# Fitting a nanobody to the helices of SKP1

A surface that mixes oily and charged side chains poses a chemical problem: a binder must cover the hydrophobic parts without leaving polar groups buried and unpaired. This site on S-phase kinase-associated protein 1 (SKP1), an adaptor in SCF ubiquitin ligases, spreads such a mixture over helices and loops.

Target sequence: MPNIKLQSSDGEIFEVDVEIAKQSVTIKTMLEDLGMDEEGDEEPIPLPNVNAAILKKVIQWCTHHKDDPPPPEDDENKEKRTDDIPVWDQEFLKVDQGTLFELILAANYLDIKGLLDVTCKTVANMIKGKTPEEIRKTFNIKNDFTEEEEAQVRRENMWCEEK

Starting nanobody: QLQLVESGGGLVQPGGSLRLSCEASGFTSGANMNYWYRQAPGKQRELVAFISIGGVTGYADSVKGRFTISRDNAKNTVYLQMNSLRPEDTAIYYCVTLYLSFIGPRDYWGKGTPVTVSS

Predicted complex (target, then binder):
Amino acid sequence: MPNIKLQSSDGEIFEVDVEIAKQSVTIKTMLEDLGMDEEGDEEPIPLPNVNAAILKKVIQWCTHHKDDPPPPEDDENKEKRTDDIPVWDQEFLKVDQGTLFELILAANYLDIKGLLDVTCKTVANMIKGKTPEEIRKTFNIKNDFTEEEEAQVRRENMWCEEK
Amino acid sequence: QLQLVESGGGLVQPGGSLRLSCEASGFTSGANMNYWYRQAPGKQRELVAFISIGGVTGYADSVKGRFTISRDNAKNTVYLQMNSLRPEDTAIYYCVTLYLSFIGPRDYWGKGTPVTVSS
């Protein structure tokens, strides 16, 4: 059975069916660039921005949706419905808000359009009709970074600016 | 440093149009959620429009059908096209980015760009 190894940012190794992992366009592209599509089970693929807890949830989502048809291309400016989240996905996303945001970041980094779509719809439902103060309370948003937090944001920003 | 700079505001007659721009530096716009808020004199800030990382958009009822939010990731710029402007749209418009990071979500605000709709 063709499996690949994914390494989380905190060092944990996950063995995942290659076809399940290829729902991530990012992982699919890495496999093609490295020639590891079918036999890449010796070297883990590092995922430096996805910790083990989040990667486990991503793999769970991808496993559940492995037989879904590809999402249709959308006009990026088209307003999307937010009342059409499948029941399983609604239950899957009953998580604390920190986990929800980490899933959004992971789905965006890994380019998993289906996961990004349902997580973004969940956030859209949470922010509809709210003032900035209500949104900050809903998401526990802090107003200022400390020096340490600013350094962390800068490191993440440098990563996002590189290909 | 993450910075947001709005432009495109000004004085316009009722029924007119303006396009607001928000240039971001320090982060790519594709990694963040973007909002436009506005604050009229003596009122609380209200959400006008948002665009998520994944391209999900939303609008306040008061602007639906007249305003369109969009994003150009190559230019790190978010736009708000405002059509059929009304005097009640008069406000300072703020570009806001919700930056998602491993240490939690943070918001950054631009300085705002004034829009005045009057004859």

Nothing here has been assayed, and all structures and effects on binding are a model's predictions. Numbering is sequential along each chain and follows no antibody scheme. Each variant is compared with the parent, the best design so far.

## CDR3 and its neighboring loops

The variant carrying F102L and D107E, both in CDR3, is predicted to be a much stronger binder than the start. L102 keeps the contacts with target N49 and E156 and adds a backbone hydrogen bond to the latter. E107, one methylene longer than aspartate, retains the salt bridge to target R136 and gains a backbone hydrogen bond with target K142. Binder F27 and I103 also pick up target F145. The loop seems better seated, though neither swap can be credited alone. This variant becomes the parent.

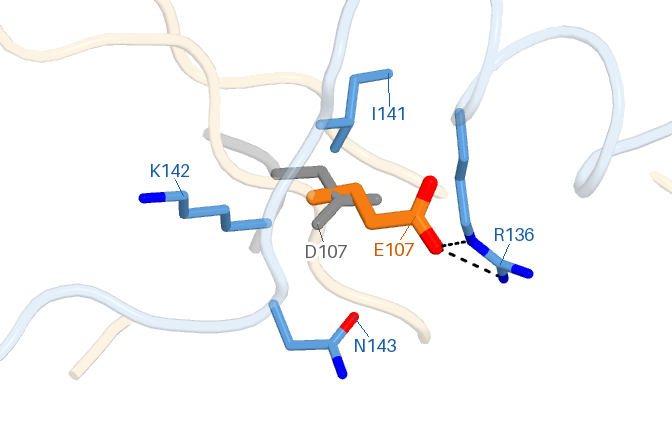
D107E beside target R136, I141 and K142, with the old side chain gray, the new one orange and target residues blue. Each close-up shows one of several predicted models, with close polar atoms joined by dashes; some don't hold up in repeat predictions, and the text doesn't count them.

Y99V with P105V, both in CDR3, is predicted to reduce affinity. Y99 lies against target F145 and V153 and hydrogen-bonds to target N157, whereas the short valine only grazes V153 and N157. V105 keeps proline's contacts, so the tyrosine is the more visible loss, although proline's rigidity may matter too. The parent stays.

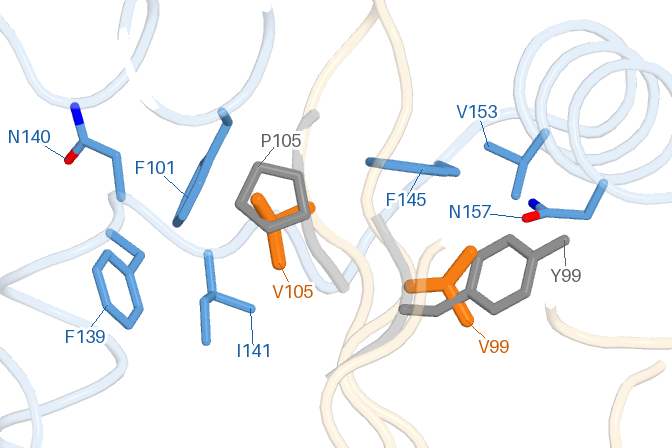
Y99V and P105V near target F101, I141, F145, V153 and N157.

E107W alone greatly weakens modelled binding. Tryptophan spreads over target P132, I135, R136 and I141, but cannot form the salt bridge to R136. The added surface apparently does not repay the lost charge pair, and glutamate is retained.

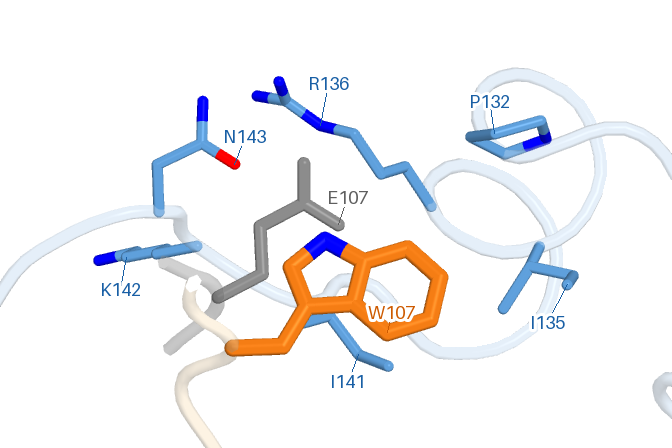
E107W among target P132, I135, R136 and I141.

With Y35R in CDR1 and P105R in CDR3, the nanobody is expected to be a much weaker binder. In the parent, Y35 rests on target I127, and P105 on target F101 and I141. The variant cannot be placed reliably, so its contacts are unknown, but bringing two positive charges to hydrophobic patches is plausibly costly. Both swaps are dropped.

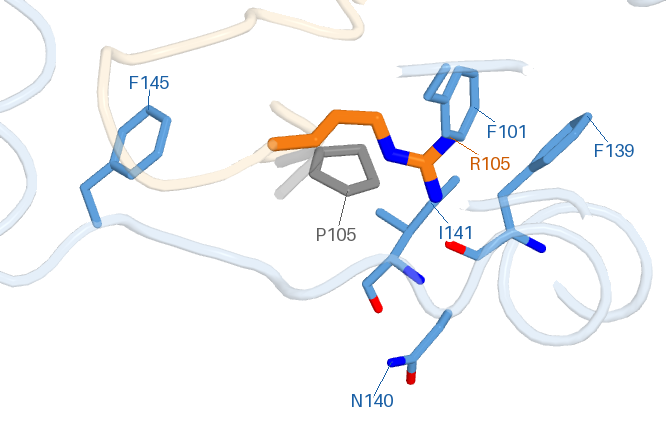
P105R, laid onto the parent's pose, near target F101, F139 and I141.

V56A in CDR2 with G104L in CDR3 is predicted to reduce affinity sharply. Again no dependable pose emerges. Alanine would offer less to target C120 and K121, which V56 covers, and leucine may crowd the loop where glycine just brushes target F145. Neither is kept.

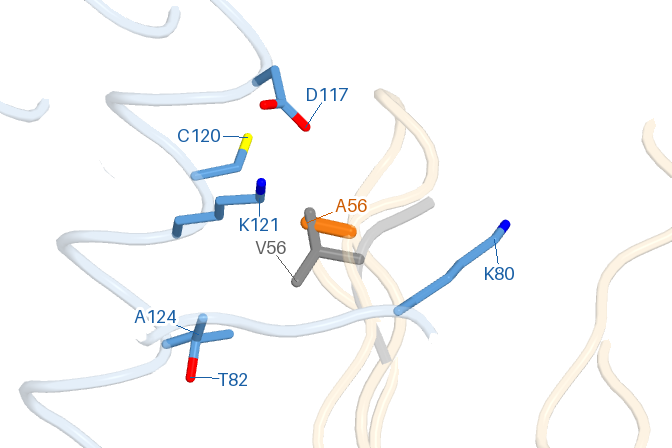
V56A near target C120, K121 and A124.

Combining N32L in CDR1 with Y99V weakens computed binding. N32 has no steady partner, and leucine there reaches target F101 and L105. However, V99 gives up the tyrosine's packing and hydrogen bond, and binder F27 loses its contacts with target F145, E150 and R154. The losses seem to outweigh the gain, and the parent stands.

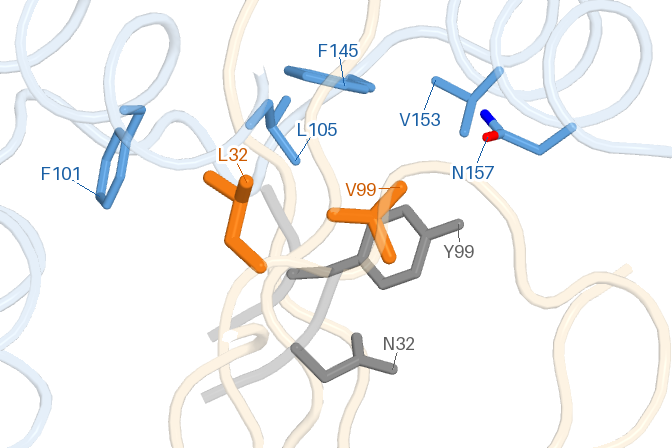
N32L and Y99V near target F101, L105, F145 and N157.

The CDR3 variant with L102F and I103Y is predicted to be a far weaker binder and is set aside. The parent's L102 hydrogen-bonds through its backbone to target E156, while I103 fits against target F145, E149 and V153. Two adjacent rings may be too bulky here, but without a reliable pose that remains a guess.

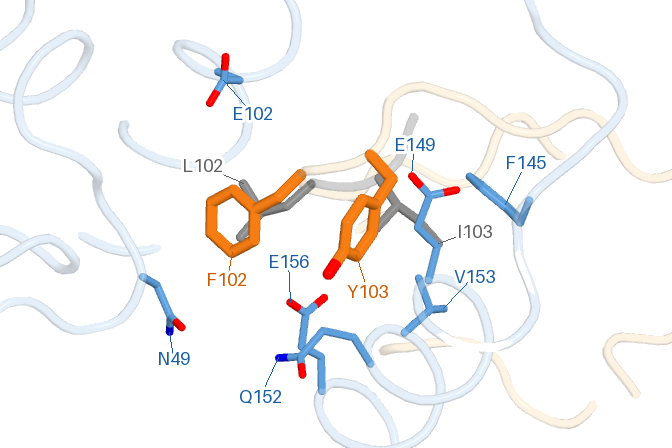
L102F and I103Y near target N49, F145, V153 and E156.

## Around CDR2 and CDR1

G58V, in CDR2, is predicted to enhance affinity. Glycine makes no lasting contact, whereas valine meets target A124 and K128. A small branched side chain probably fills unused space along this helix. The swap joins the parent.

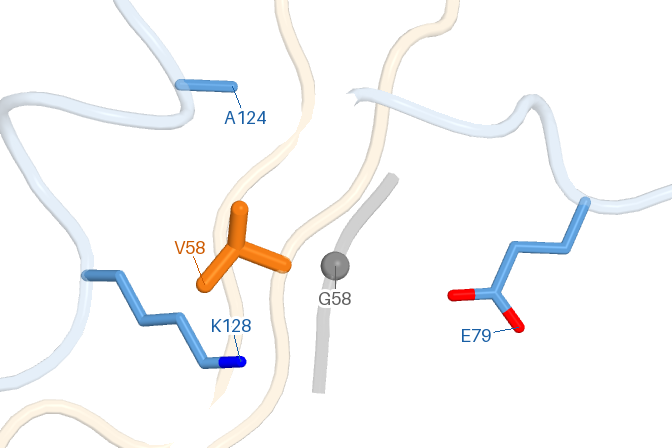
G58V beside target A124 and K128.

A31N in CDR1, together with Y99V, strengthens modelled binding. Alanine only skims target L105 and N108; asparagine sits against L105 and hydrogen-bonds to target N108 and N157, as suits an amide that can both donate and accept. The backbone of binder G30 also bonds to N108. Y99 has no steady contact in this parent, so valine may cost less than it seemed to earlier. A31N is the likelier source of the gain, though it is not tested alone. Both swaps are carried forward.

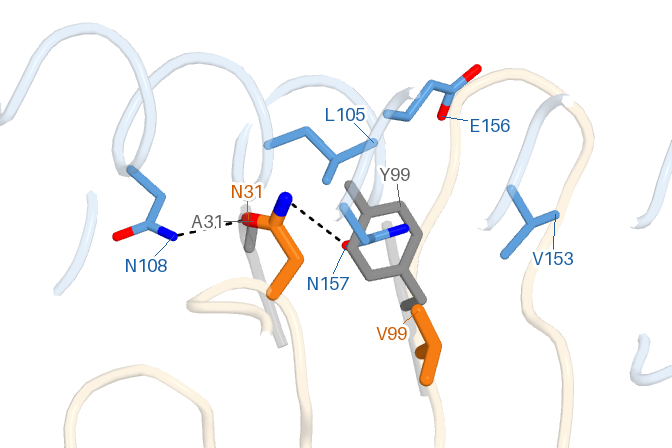
A31N and Y99V near target L105, N108, V153 and N157.

The CDR2 variant S52N is expected to be about as effective a binder as its parent. Asparagine keeps serine's contact with target C120 and adds a hydrogen bond to that residue's backbone. The bond may merely repay the cost of taking the amide out of water. Serine stays.

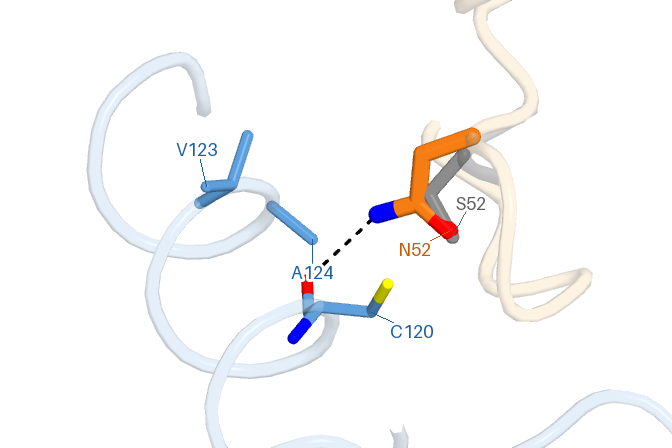
S52N beside target C120, V123 and A124.

T57E, also in CDR2, is predicted to reduce affinity and is not kept. Threonine lightly touches target E79, while glutamate finds no steady partner. Repulsion between the two acids is a possible cause, and binder V58 also loses contact with target I127.

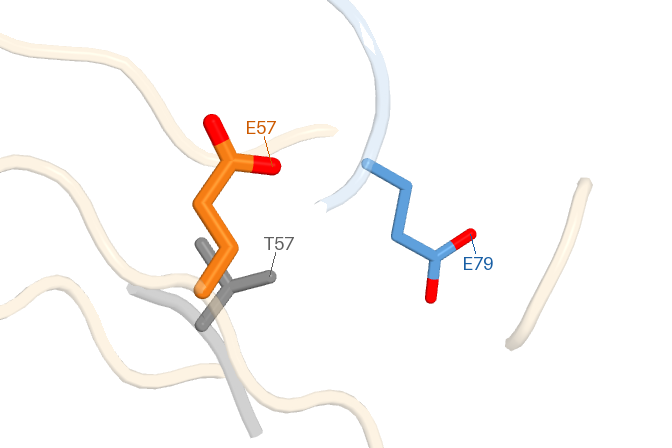
T57E near target E79.

## Across the helical face and its rim

G30S in CDR1 with E107W weakens computed binding. S30 lacks glycine's backbone hydrogen bond to target N108, and W107 again trades the salt bridge with target R136 for broader packing. Either loss could contribute, and the parent is unchanged.

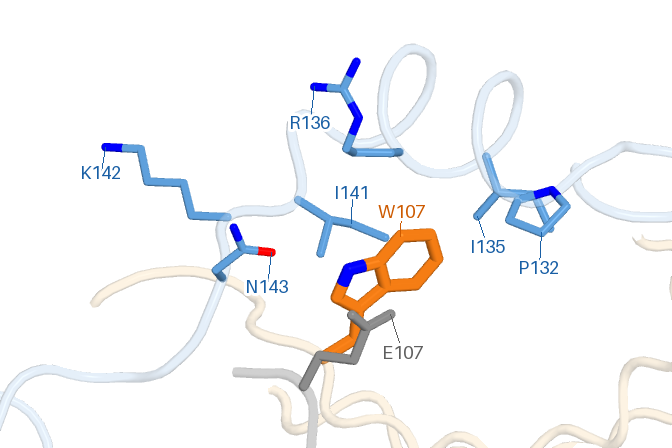
E107W beside target P132, I135, R136 and K142.

With F50I in CDR2 and G104F in CDR3, the nanobody is predicted to be a much weaker binder. Isoleucine still meets target A124 and I127, though with a smaller side chain. F104 reaches target F145 and E149, while binder I103 loses F145, suggesting that the new ring displaces its neighbor. Both swaps are dropped.

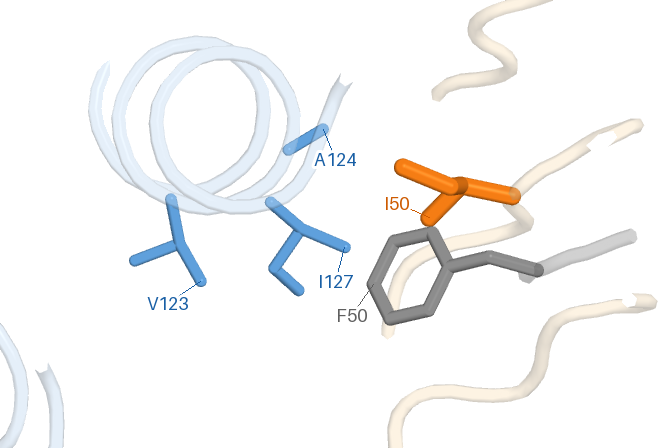
F50I beside target V123, A124 and I127.

S52W is predicted to reduce affinity greatly. Tryptophan extends beyond target C120 to I104 and V123, but the hydrogen bonds from binder G30 to target N108 and from binder N31 to target N157 disappear. Since asparagine is tolerated here, the ring's bulk probably disturbs CDR1. Serine is retained.

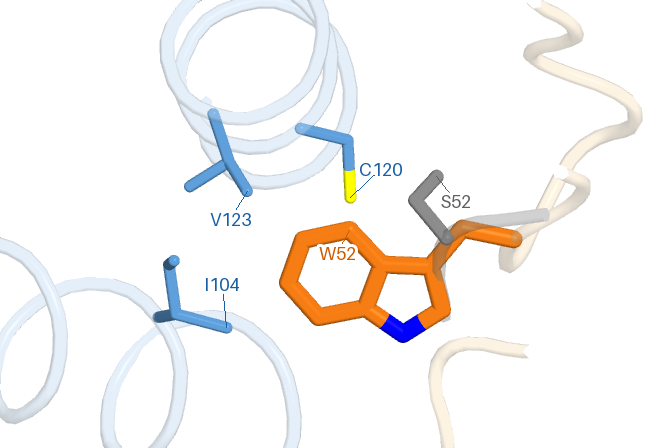
S52W among target I104, C120 and V123.

Pairing S52V with G104V markedly weakens modelled binding, so the parent stays. V52 keeps the contact with target C120. V104 presses on target K142 and F145, and binder I103 again loses F145. This repeat suggests that position 104 has little room, although no variant changes it alone.

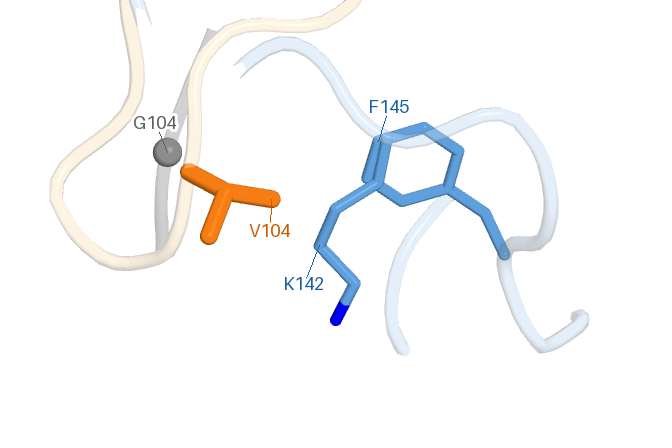
G104V beside target K142 and F145.

The variant with G30S and P105V is expected to be a weaker binder and is not kept. This time S30 preserves the backbone bond to target N108, and V105 covers target F101 and I141 as proline does. These contacts do not explain the decline; altered backbone preferences might.

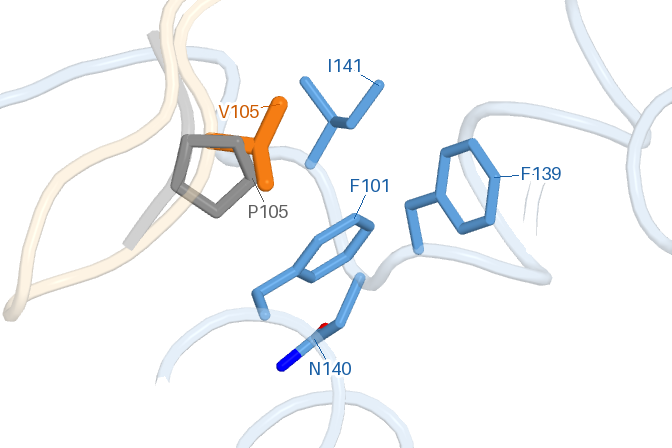
P105V near target F101, F139 and I141.

V58E in CDR2 with S101G in CDR3 is predicted to reduce affinity. Glutamate forms a salt bridge with target K128 but gives up valine's hold on target A124 and I127. Glycine loses serine's contact with target V153, and binder N31 loses its bond to target N157. The new charge pair appears insufficient to compensate, and neither swap is adopted.

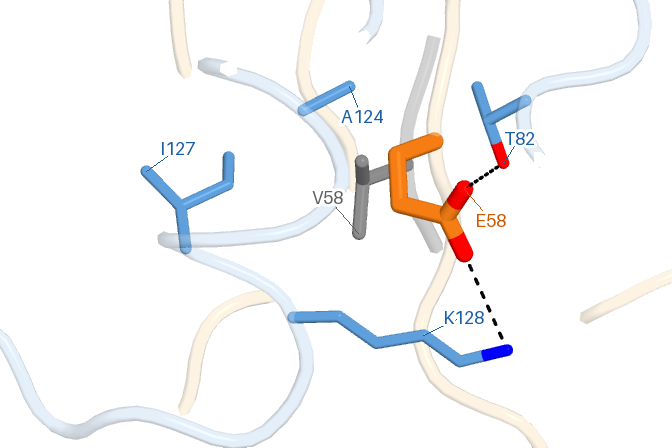
V58E beside target A124, I127 and K128.

T28Y in CDR1 with S101T in CDR3 weakens computed binding. Position 28 exchanges a glancing contact with target N157 for one with target C160, and T101 still meets target V153. The cost may be indirect, since binder F27 leaves target R154 and binder N31 loses its bond to N157. The parent stands.

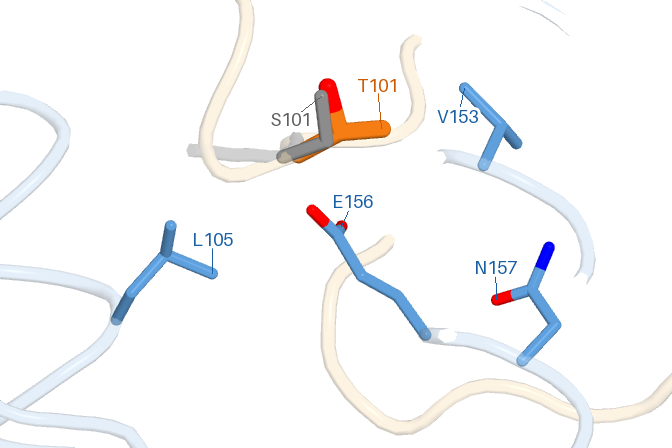
S101T near target L105, V153, E156 and N157.

## The whole interface

The best design carries A31N, G58V, Y99V, F102L and D107E, and is predicted to bind far more strongly than the start.

Its sequence: QLQLVESGGGLVQPGGSLRLSCEASGFTSGNNMNYWYRQAPGKQRELVAFISIGGVTVYADSVKGRFTISRDNAKNTVYLQMNSLRPEDTAIYYCVTLVLSLIGPREYWGKGTPVTVSS

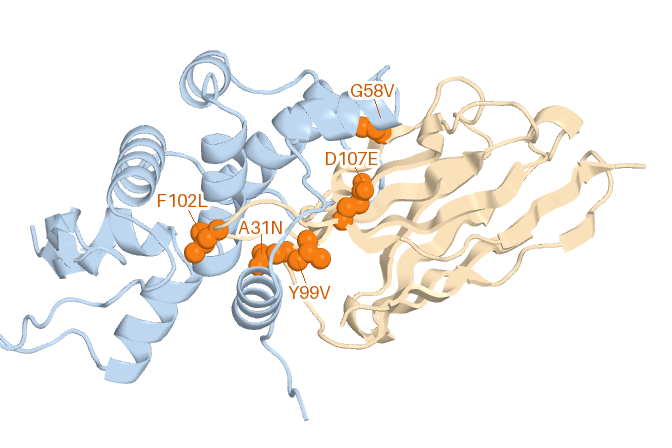
The whole final complex, with the target pale blue, the binder pale orange and side chains that differ from the start as orange spheres.

The predictions favor hydrophobic side chains over the target's helices. Binder F50 and V58 cover target A124 and I127, L100 lies on target F101, I104 and L105, and I103 meets target F145 and V153. Binder L98 and P105 extend this cover to target I141.

Around that core, they favor matched polar groups: glutamate at binder position 107 for target R136, asparagine at 31 for target N108 and N157, and leucine at 102 with its backbone bonded to target E156. Binder R106 adds a salt bridge to target E150.

They also favor a small or modest polar residue at binder position 52 and, on the evidence of paired swaps only, keeping binder G30, S101, G104 and P105. They disfavor tryptophan at 52 or 107, glutamate at 57, and variants that put charges where the binder covers hydrophobic patches. On this surface, added contact tends to help predicted binding only when the existing hydrogen bonds and salt bridges survive it.